The binder covered a largely hydrophobic surface on a polyketide cyclase from Cyanophyceae: a helical stretch rich in leucine and tryptophan, bordered by a strand and loops. Every structure and binding outcome here came from prediction, and none was measured.

Target sequence: MTKYNFITTWIIEAPREKVWSAIINYPTWPSWWKYVKSVIPVQESHRFTWTTPLLYQLAFDSQITRIEPPKLMELVAKGDVDGIGLWELESVETGTLVRYTWTVETTKLWMNILALLIRPLMEWNHNVIMQEGGEALARLLDAKLISAQAGNKF

Starting minibinder, 93 residues: EEEDFFELLEENPEAFVELIYELMIKAAKLAKNEDELEDVLEGFIIVGQFVLKYLKKNGKPNYSEVKKLFKELFEKFKKEVERIREERERERR

The two are predicted to dock like this:
């Protein structure tokens, strides 16, 4: 099993409450987040379908496992990858700091065999998704994306 | 990091594609069942398509040669996958 731990930090020049409201309304993500193709209710979960920068589709079912408005939402994901997404929001002098931690395990054999070769490709793929997401969220809120930074760990 | 991956791809894309082929052959031989074999086939296509699109988008002069090499290696790969399937069918009898 290959494990990735992606951490992205956005600083968005908007009140935390506005940023929070946009993020927790994940059924609307396809309307503003380029790489989110659809978010559809499936029983007690939602099926997220992504068309990634690598030009393949990725689908998983997610549901909230923790929520502390307006500062924390954690979702579990099961499907093409298994993972945990953690959104953390903090008010800062220039607006809102958003930390997104995406902890994912690959179950596909080719990903595990190719891990050393493709890890930078997977990092690139994730970072492109998150950079565009931060830019798009800022546009949605009529705000400035002050920074977007990535830190990735095994 | 990301830069190392793209630097290797740009500096010697033929060697990069050959490395992918060798690792994907290894993955196919380790596959335990048909689902894992299909996943390996999909993985080869995904990575290959990205490489070709990247080289084309960036106007690399060796795009045609890399595309030809990838197609040849993918055909060889598909034949190896079929050979693995045939061996597994014989072992079940």
């Amino acid at each position: 099993m290959t494990k990735y731990n992606f951490i992205t930090t956005w600083i968005i020049e908007a009140p935390r409450e506005k940023v929070w409201s946009a993020i927790i309304n994940y059924p609307t993500w396809p309307s503003w987040w380029k790489y989110v193709k659809s978010v559809i209710p499936v029983q007690e979960s939602h099926r997220f379908t992504w068309t990634t920068p690598l030009l393949y589709q990725l689908a998983f079912d997610s549901q909230i496992t923790r929520i502390e408005p307006p500062k924390l939402m954690e979702l579990v994901a099961k499907g093409d990858v298994d993972g945990i997404g953690l959104w953390e929001l903090e008010s800062v002098e220039t607006g809102t700091l958003v930390r997104y931690t995406w902890t994912v395990e690959t179950t596909k054999l080719w990903m595990n065999i190719l891990a050393l070769l493709i890890r930078p490709l997977m990092e690139w793929n994730h970072n492109v998704i998150m950079q565009e997401g931060g830019e798009a969220l800022a546009r949605l809120l009529d705000a400035k994306l002050i920074s977007a930074q990535a830190g990735n760990k095994f | 990091e990301e830069e190392d991956f793209f630097e290797l791809l740009e500096e010697n894309p033929e060697a990069f594609v050959e490395l992918i082929y060798e690792l994907m052959i290894k993955a196919a031989k380790l596959a335990k069942n048909e689902d894992e074999l299909e996943d390996v086939l999909e993985g080869f296509i995904i990575v290959g398509q990205f490489v070709l699109k990247y080289l084309k988008k960036n106007g690399k002069p060796n795009y045609s040669e890399v595309k030809k090499l990838f197609k040849e290696l993918f055909e060889k790969f598909k034949k190896e996958v079929e050979r693995i399937r045939e061996e597994r069918e014989r072992e079940r009898r």

At the start, the binder's first helix laid F5 and F6 against target P120, L121 and W124. Its second helix covered target W110, I113, L114 and L117, and its third reached from target K108 across Y56 to L54. Each trial was compared with the parent sequence, the best design up to that point.

Trial 1 combined E1→S and E2→K in the binder's N-terminal loop with K53→R in helix 3. E2 had rested on target E123 and W124, while E1 grazed target P120 and K53 grazed target L55. With these substitutions, the predicted affinity stayed about where it was, and the parent sequence was kept. R53 settled against L55, but S1 only brushed P120, and K2 only brushed P120 and W124. A small gain may have offset a small loss.

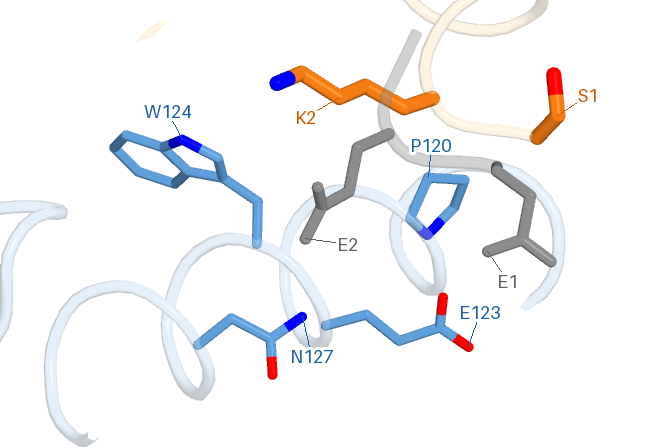
Binder E2→K and E1→S near target P120, E123, W124 and N127, with old side chains gray, new ones orange and target residues blue. The close-ups each come from a single predicted structure, whose polar contacts are dashed; some don't hold up in repeat predictions, and the text doesn't count them.

Trial 2 tested E1→S alone, at the residue that had skimmed target P120. The binder was predicted to bind no differently, and the substitution was not retained. S1 could not be placed reliably, which suggested a mobile chain end contributing little.

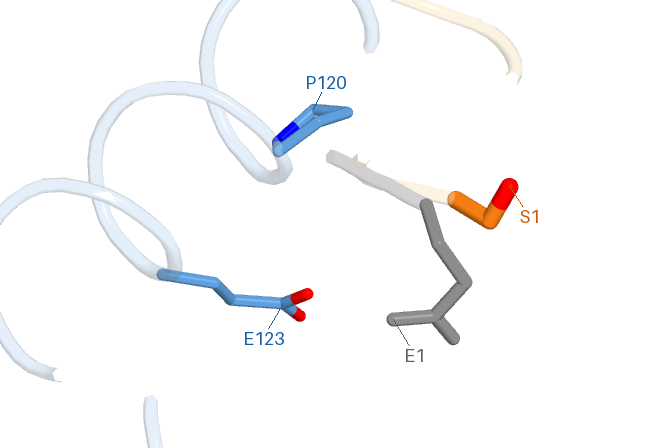
Binder E1→S beside target P120 and E123.

Trial 3 joined E1→S to F16→M in helix 2 and I46→S in helix 3. F16 had lain against target L117, and I46 against target Y56. Relative to the parent sequence, the set strengthened the modelled association, and all three were carried forward. S1 stayed marginal and M16 kept the L117 contact, while S46 still met Y56 and added a hydrogen bond to the backbone of target L54. A small hydroxyl side chain plausibly suited the exposed backbone at this edge of the site, although its effect was not isolated.

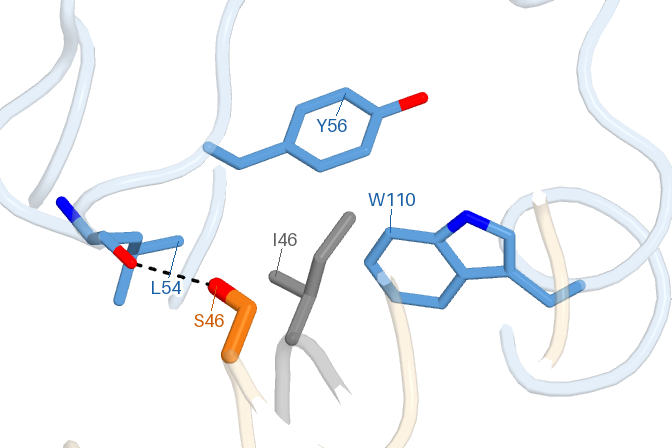
Binder I46→S with target L54, Y56 and W110.

Trial 4 made I20→L and A27→I in helix 2 and D39→E in helix 3. I20 had lightly touched target L117, A27 had sat against target I113, and D39 had formed a salt bridge with target K108. Introduced together, they severely compromised the computed affinity and were dropped. None of the new residues could be positioned with confidence. Extra bulk at 27 or a longer acid at 39 may have disturbed a close fit, but the causes could not be separated.

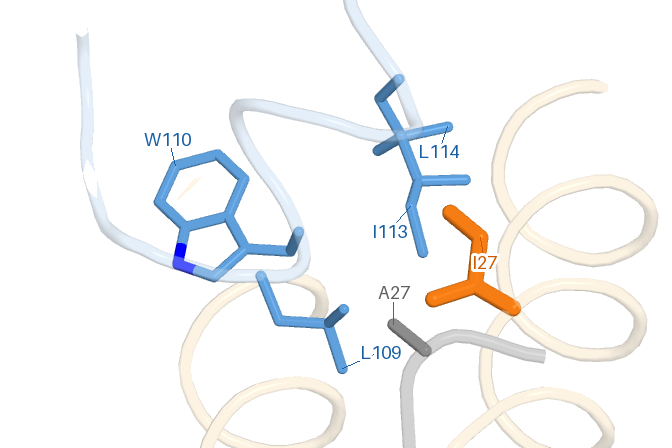
Binder A27→I with target L109, W110, I113 and L114.

Trial 5 made only D39→Y, replacing the partner of target K108. Per the model, this probably impaired recognition greatly, and the parent sequence stood. No dependable placement emerged for Y39. The likely reading was that this spot suited a short, acidic side chain, and tyrosine was both bulky and uncharged.

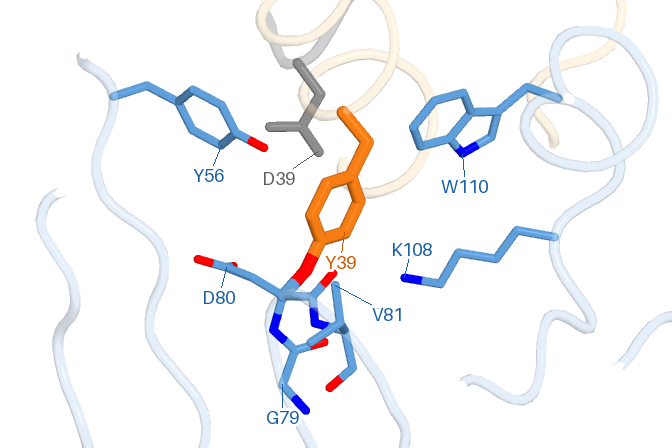
Binder D39→Y with target Y56, G79, D80, V81, K108 and W110.

Trial 6 made L23→V in helix 2, where leucine had leaned on target L114. With valine, the predicted affinity fell steeply, so L23 stayed. The new contacts were uncertain. Valine is shorter, branches next to the backbone and favors helices less, so it may have lost both reach and fit.

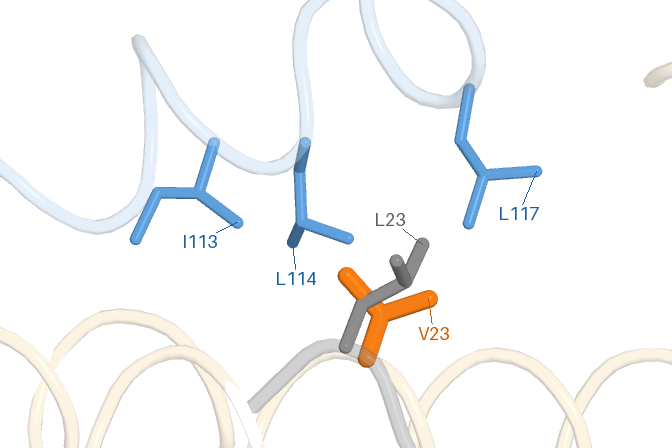
Binder L23→V facing target I113, L114 and L117.

Trial 7 tested E2→K alone. In the current parent sequence, E2 lay on target P120 and close to the like charge of target E123. The substitution made the binder bind better in the prediction and was carried forward. K2 made only glancing contact with P120 and E123, so relief of repulsion seemed likelier than new packing. That charge conflict had not been evident in the starting design, which might explain why trial 1 showed no gain.

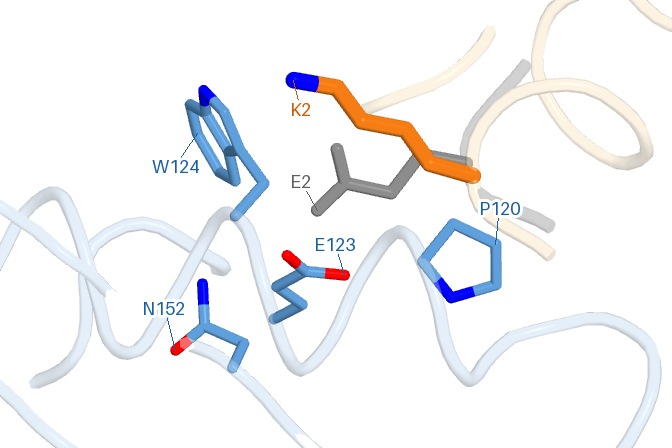
Binder E2→K near target P120, E123, W124 and N152.

Trial 8 paired D39→H with Q49→N in helix 3. D39 had been salt-bridged to target K108, and Q49 had just reached target L55. Relative to the parent sequence, the pair greatly weakened the modelled association and was discarded. Neither new side chain had a trustworthy position. Loss of the aspartate was the likelier cause in light of trial 5, though N49 could have contributed.

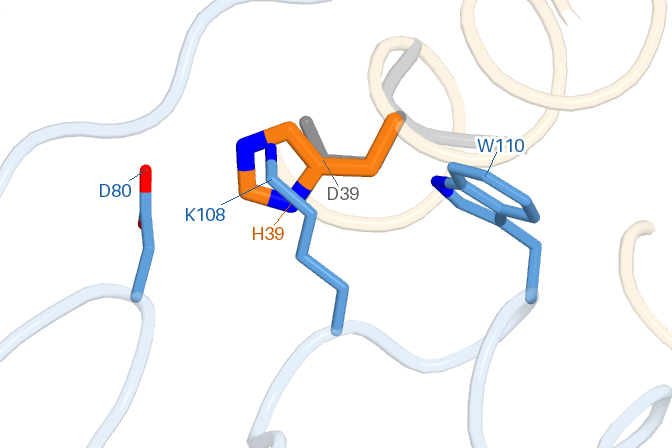
Binder D39→H with target D80, K108 and W110.

Trial 9 combined F6→L in helix 1 with D39→S. F6 had by then only grazed target P120, while D39 paired with target K108. Introduced into the binder, these gave a much lower computed affinity and were not kept. The contacts of L6 and S39 were unresolved. The result hinted that small size alone was insufficient at 39, but the simultaneous loss of an aromatic ring left that open.

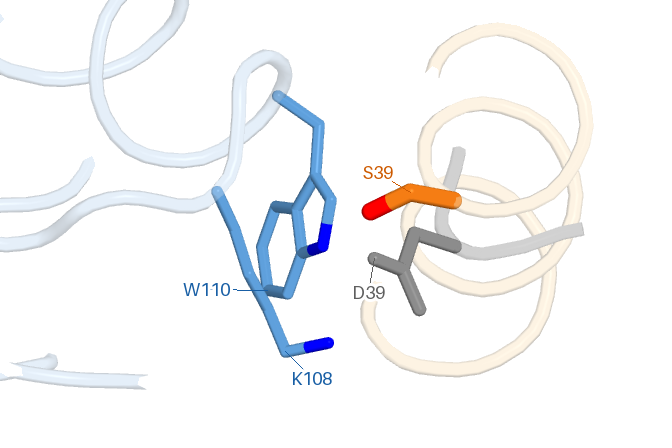
Binder D39→S beside target K108 and W110.

Trial 10 made L23→I, at a leucine then nestled among target I113, L114 and L117. Per the model, recognition was probably badly impaired, and the parent sequence remained. I23 had no reliable placement. Because isoleucine matches leucine in size and shares valine's branching next to the backbone, shape appeared to matter here beyond hydrophobicity.

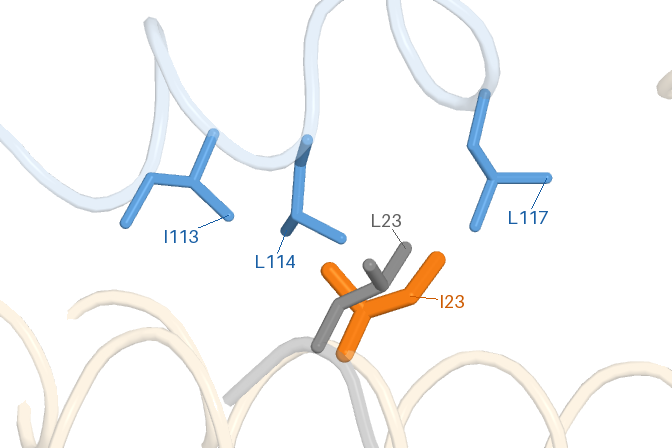
Binder L23→I facing target I113, L114 and L117.

Trial 11 made F5→S, M24→Y and V40→F, one in each of the first three helices. F5 had covered target L117, P120 and L121, M24 had pressed on target W110 and L114, and V40 had skimmed target L109 and W110. With all three, the predicted affinity dropped sharply, and none was retained. Their positions were too uncertain to give contacts. Stripping a hydrophobic ring from one site and crowding two rings in near W110 were both plausible causes.

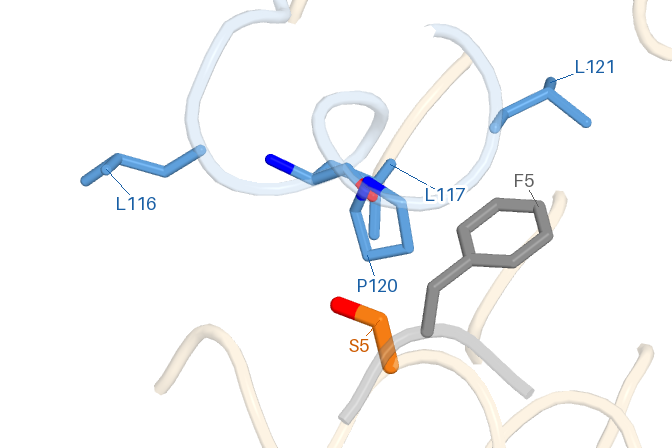
Binder F5→S with target L116, L117, P120 and L121, the variant laid onto the earlier design's pose.

Trial 12 combined F5→Y, L23→M and L30→E. F5 and L23 had occupied their hydrophobic patches on either side of target L117, and L30 in helix 2 had rested on target L109. The variant was predicted to bind far worse and was set aside. None of the three was placed with confidence. A hydroxyl or a carboxylate may have been costly against nonpolar surface, or methionine may have missed leucine's shape.

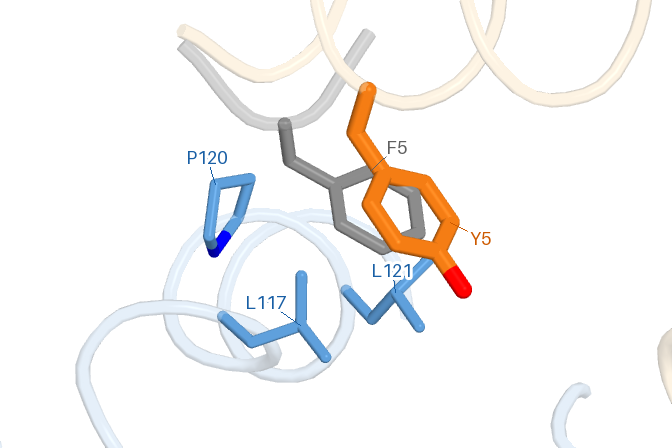
Binder F5→Y with target L117, P120 and L121.

Trial 13 made R88→H in helix 4, where arginine had no consistent contact with the target. Relative to the parent sequence, it did not appreciably alter the modelled association and was not adopted. H88 made no lasting contact either, as expected for a position outside the interface.

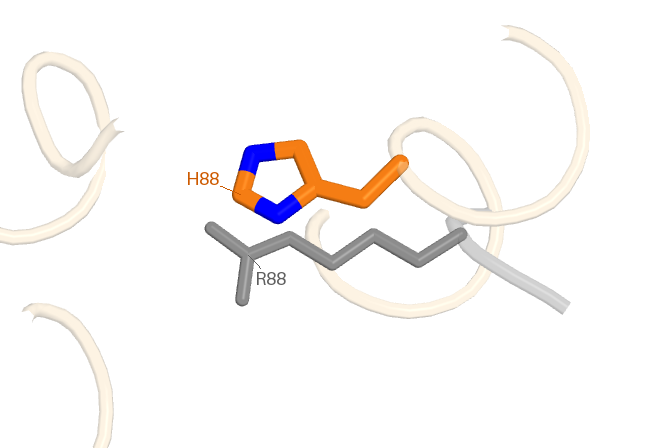
Binder R88→H, with no target residue close enough to be drawn.

Trial 14 paired E18→L in helix 2 with the reversion S46→I. E18 had no regular target partner, and S46 then lightly touched target L54, L55 and Y56. Introduced together, they compromised the computed affinity, so the parent sequence was kept. L18 stayed off the target, while I46 lay against target Y56 and W110. Taken with trial 3, this suggested that a small polar residue suited position 46 better than added hydrophobic packing, although neither trial changed it alone.

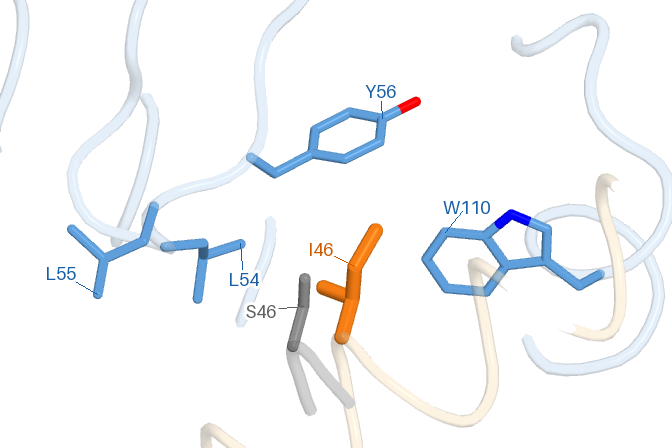
Binder S46→I with target L54, L55, Y56 and W110.

Trial 15 combined A31→V, in the loop after helix 2, with K53→R. A31 had brushed target L109, and K53 had no persistent contact. Per the model, the pair probably enhanced recognition greatly, and both were carried forward. V31 still only brushed L109, but R53 lay on target L55 and hydrogen-bonded to the backbone of target P53.

Contacts also shifted elsewhere. Binder M24 gained target I113, and binder D39 traded its K108 salt bridge for packing and a backbone hydrogen bond at target L109, suggesting that its role went beyond charge pairing. Binder L19 and A27 lost their packing on target L117 and I113, respectively. Arginine's reach and hydrogen-bond donors may have helped reseat the binder, but K53→R had brought no net gain in trial 1, so V31 or the intervening substitutions may also have mattered.

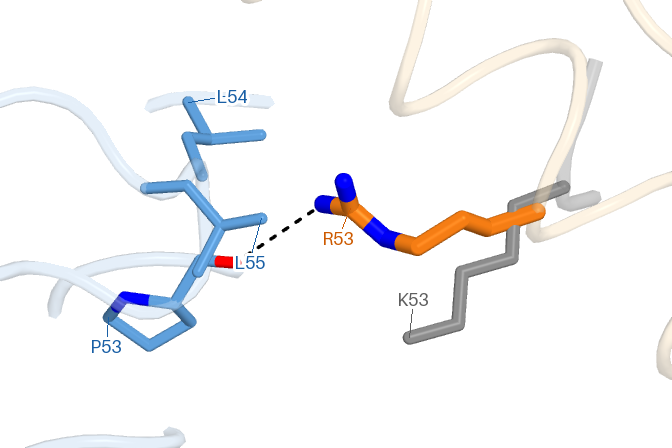
Binder K53→R with target P53, L54 and L55.

Trial 16 made M24→F, where methionine had fitted among target W110, I113 and L114. With phenylalanine, the predicted affinity fell a long way, and M24 was retained. F24 could not be located reliably. A flexible chain probably conformed to this spot where a rigid ring could not, consistent with the tyrosine in trial 11.

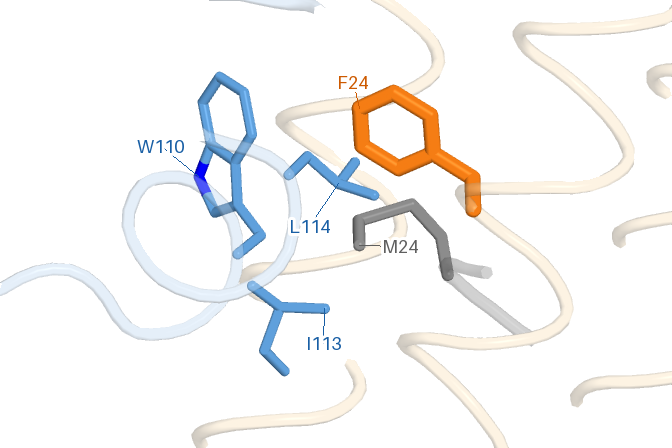
Binder M24→F with target W110, I113 and L114.

Trial 17 made K2→Y and E3→F in the N-terminal loop and L19→M in helix 2. The old contacts had all been faint: K2 with target P120 and E123, E3 with P120, and L19 with target L117. The set made the binder bind better in the prediction and became the parent sequence. Y2 rested on target L116, F3 on L116 and L117, and M19 on L117, although binder R53 lost its hydrogen bond to target P53. Covering these leucines with nonpolar side chains was the likely benefit, but no single substitution could be credited.

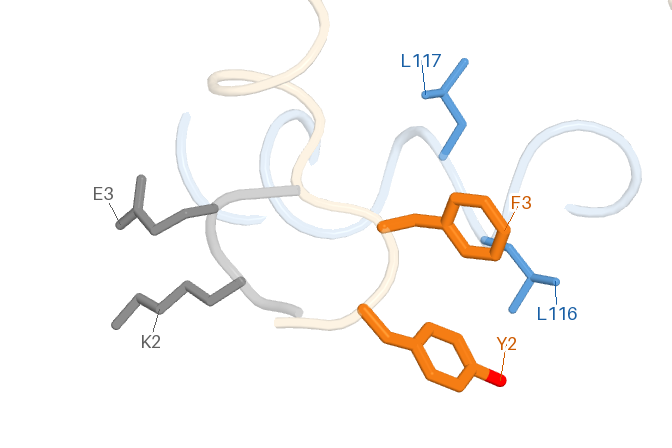
Binder K2→Y and E3→F with target L116 and L117, the old binder laid onto the new pose.

Trial 18 paired E42→D with G43→S in helix 3. E42 had lain against target Y56, formed a salt bridge with target K108 and hydrogen-bonded to target W110, which G43 just touched. Relative to the parent sequence, the pair greatly weakened the modelled association and was rejected. Neither residue had a well-defined position. Aspartate may have been too short to reach glutamate's partners, or serine may have crowded W110.

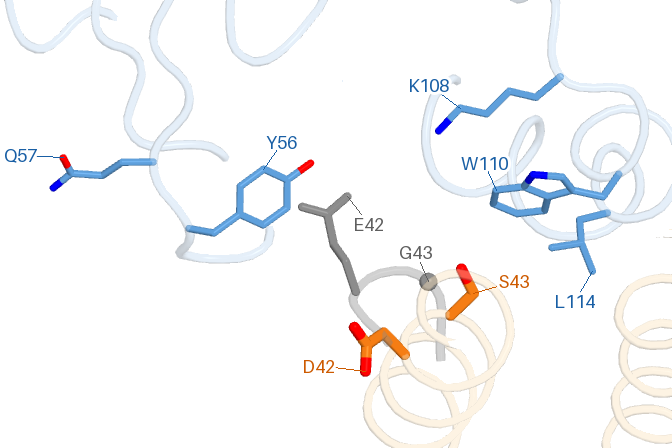
Binder E42→D and G43→S with target Y56, Q57, K108, W110 and L114.

The best design overall came from trial 17. It differed from the start by E1→S, E2→Y, E3→F, F16→M, L19→M, A31→V, I46→S and K53→R, and was predicted to bind far better, with a confidently modelled interface.

Final sequence: SYFDFFELLEENPEAMVEMIYELMIKAAKLVKNEDELEDVLEGFISVGQFVLRYLKKNGKPNYSEVKKLFKELFEKFKKEVERIREERERERR

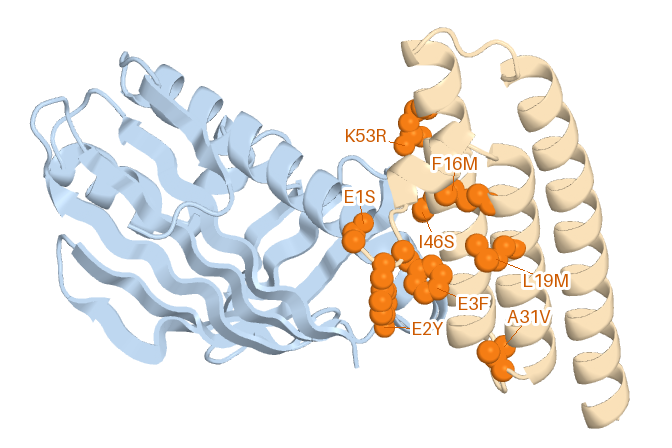
The whole final complex, with the target pale blue, the binder pale orange and side chains that differ from the start as orange spheres.

The predictions favored a closely fitted hydrophobic center over the target's helical surface. Binder L23 met target L114, and flexible M24 lay among target W110, I113 and L114. Binder F5, F6 and F50 gathered around target L121, with V47 bridging to target W110. Aromatic residues at binder positions 2 and 3, together with M19 and I20, extended this cover over target L116 and L117.

At the rim, the predictions favored polar side chains of particular lengths. Binder D39 hydrogen-bonded to the backbone of target L109 and W110, and binder E42 reached target K108 and W110. A small serine at 46 and an arginine at 53, lying on target L55, completed the edge, although the evidence at 42, 46 and 53 came only from combined substitutions.

The clearest things to avoid, each predicted to be very costly alone, were valine or isoleucine at 23, phenylalanine at 24 and tyrosine at 39. The predictions also disfavored an acid at position 2 when it lay near target E123. With less certainty, they argued against polar substitutions at 5 and 30, other replacements for D39, a shorter acid at 42 and added bulk at 27, 40 or 43.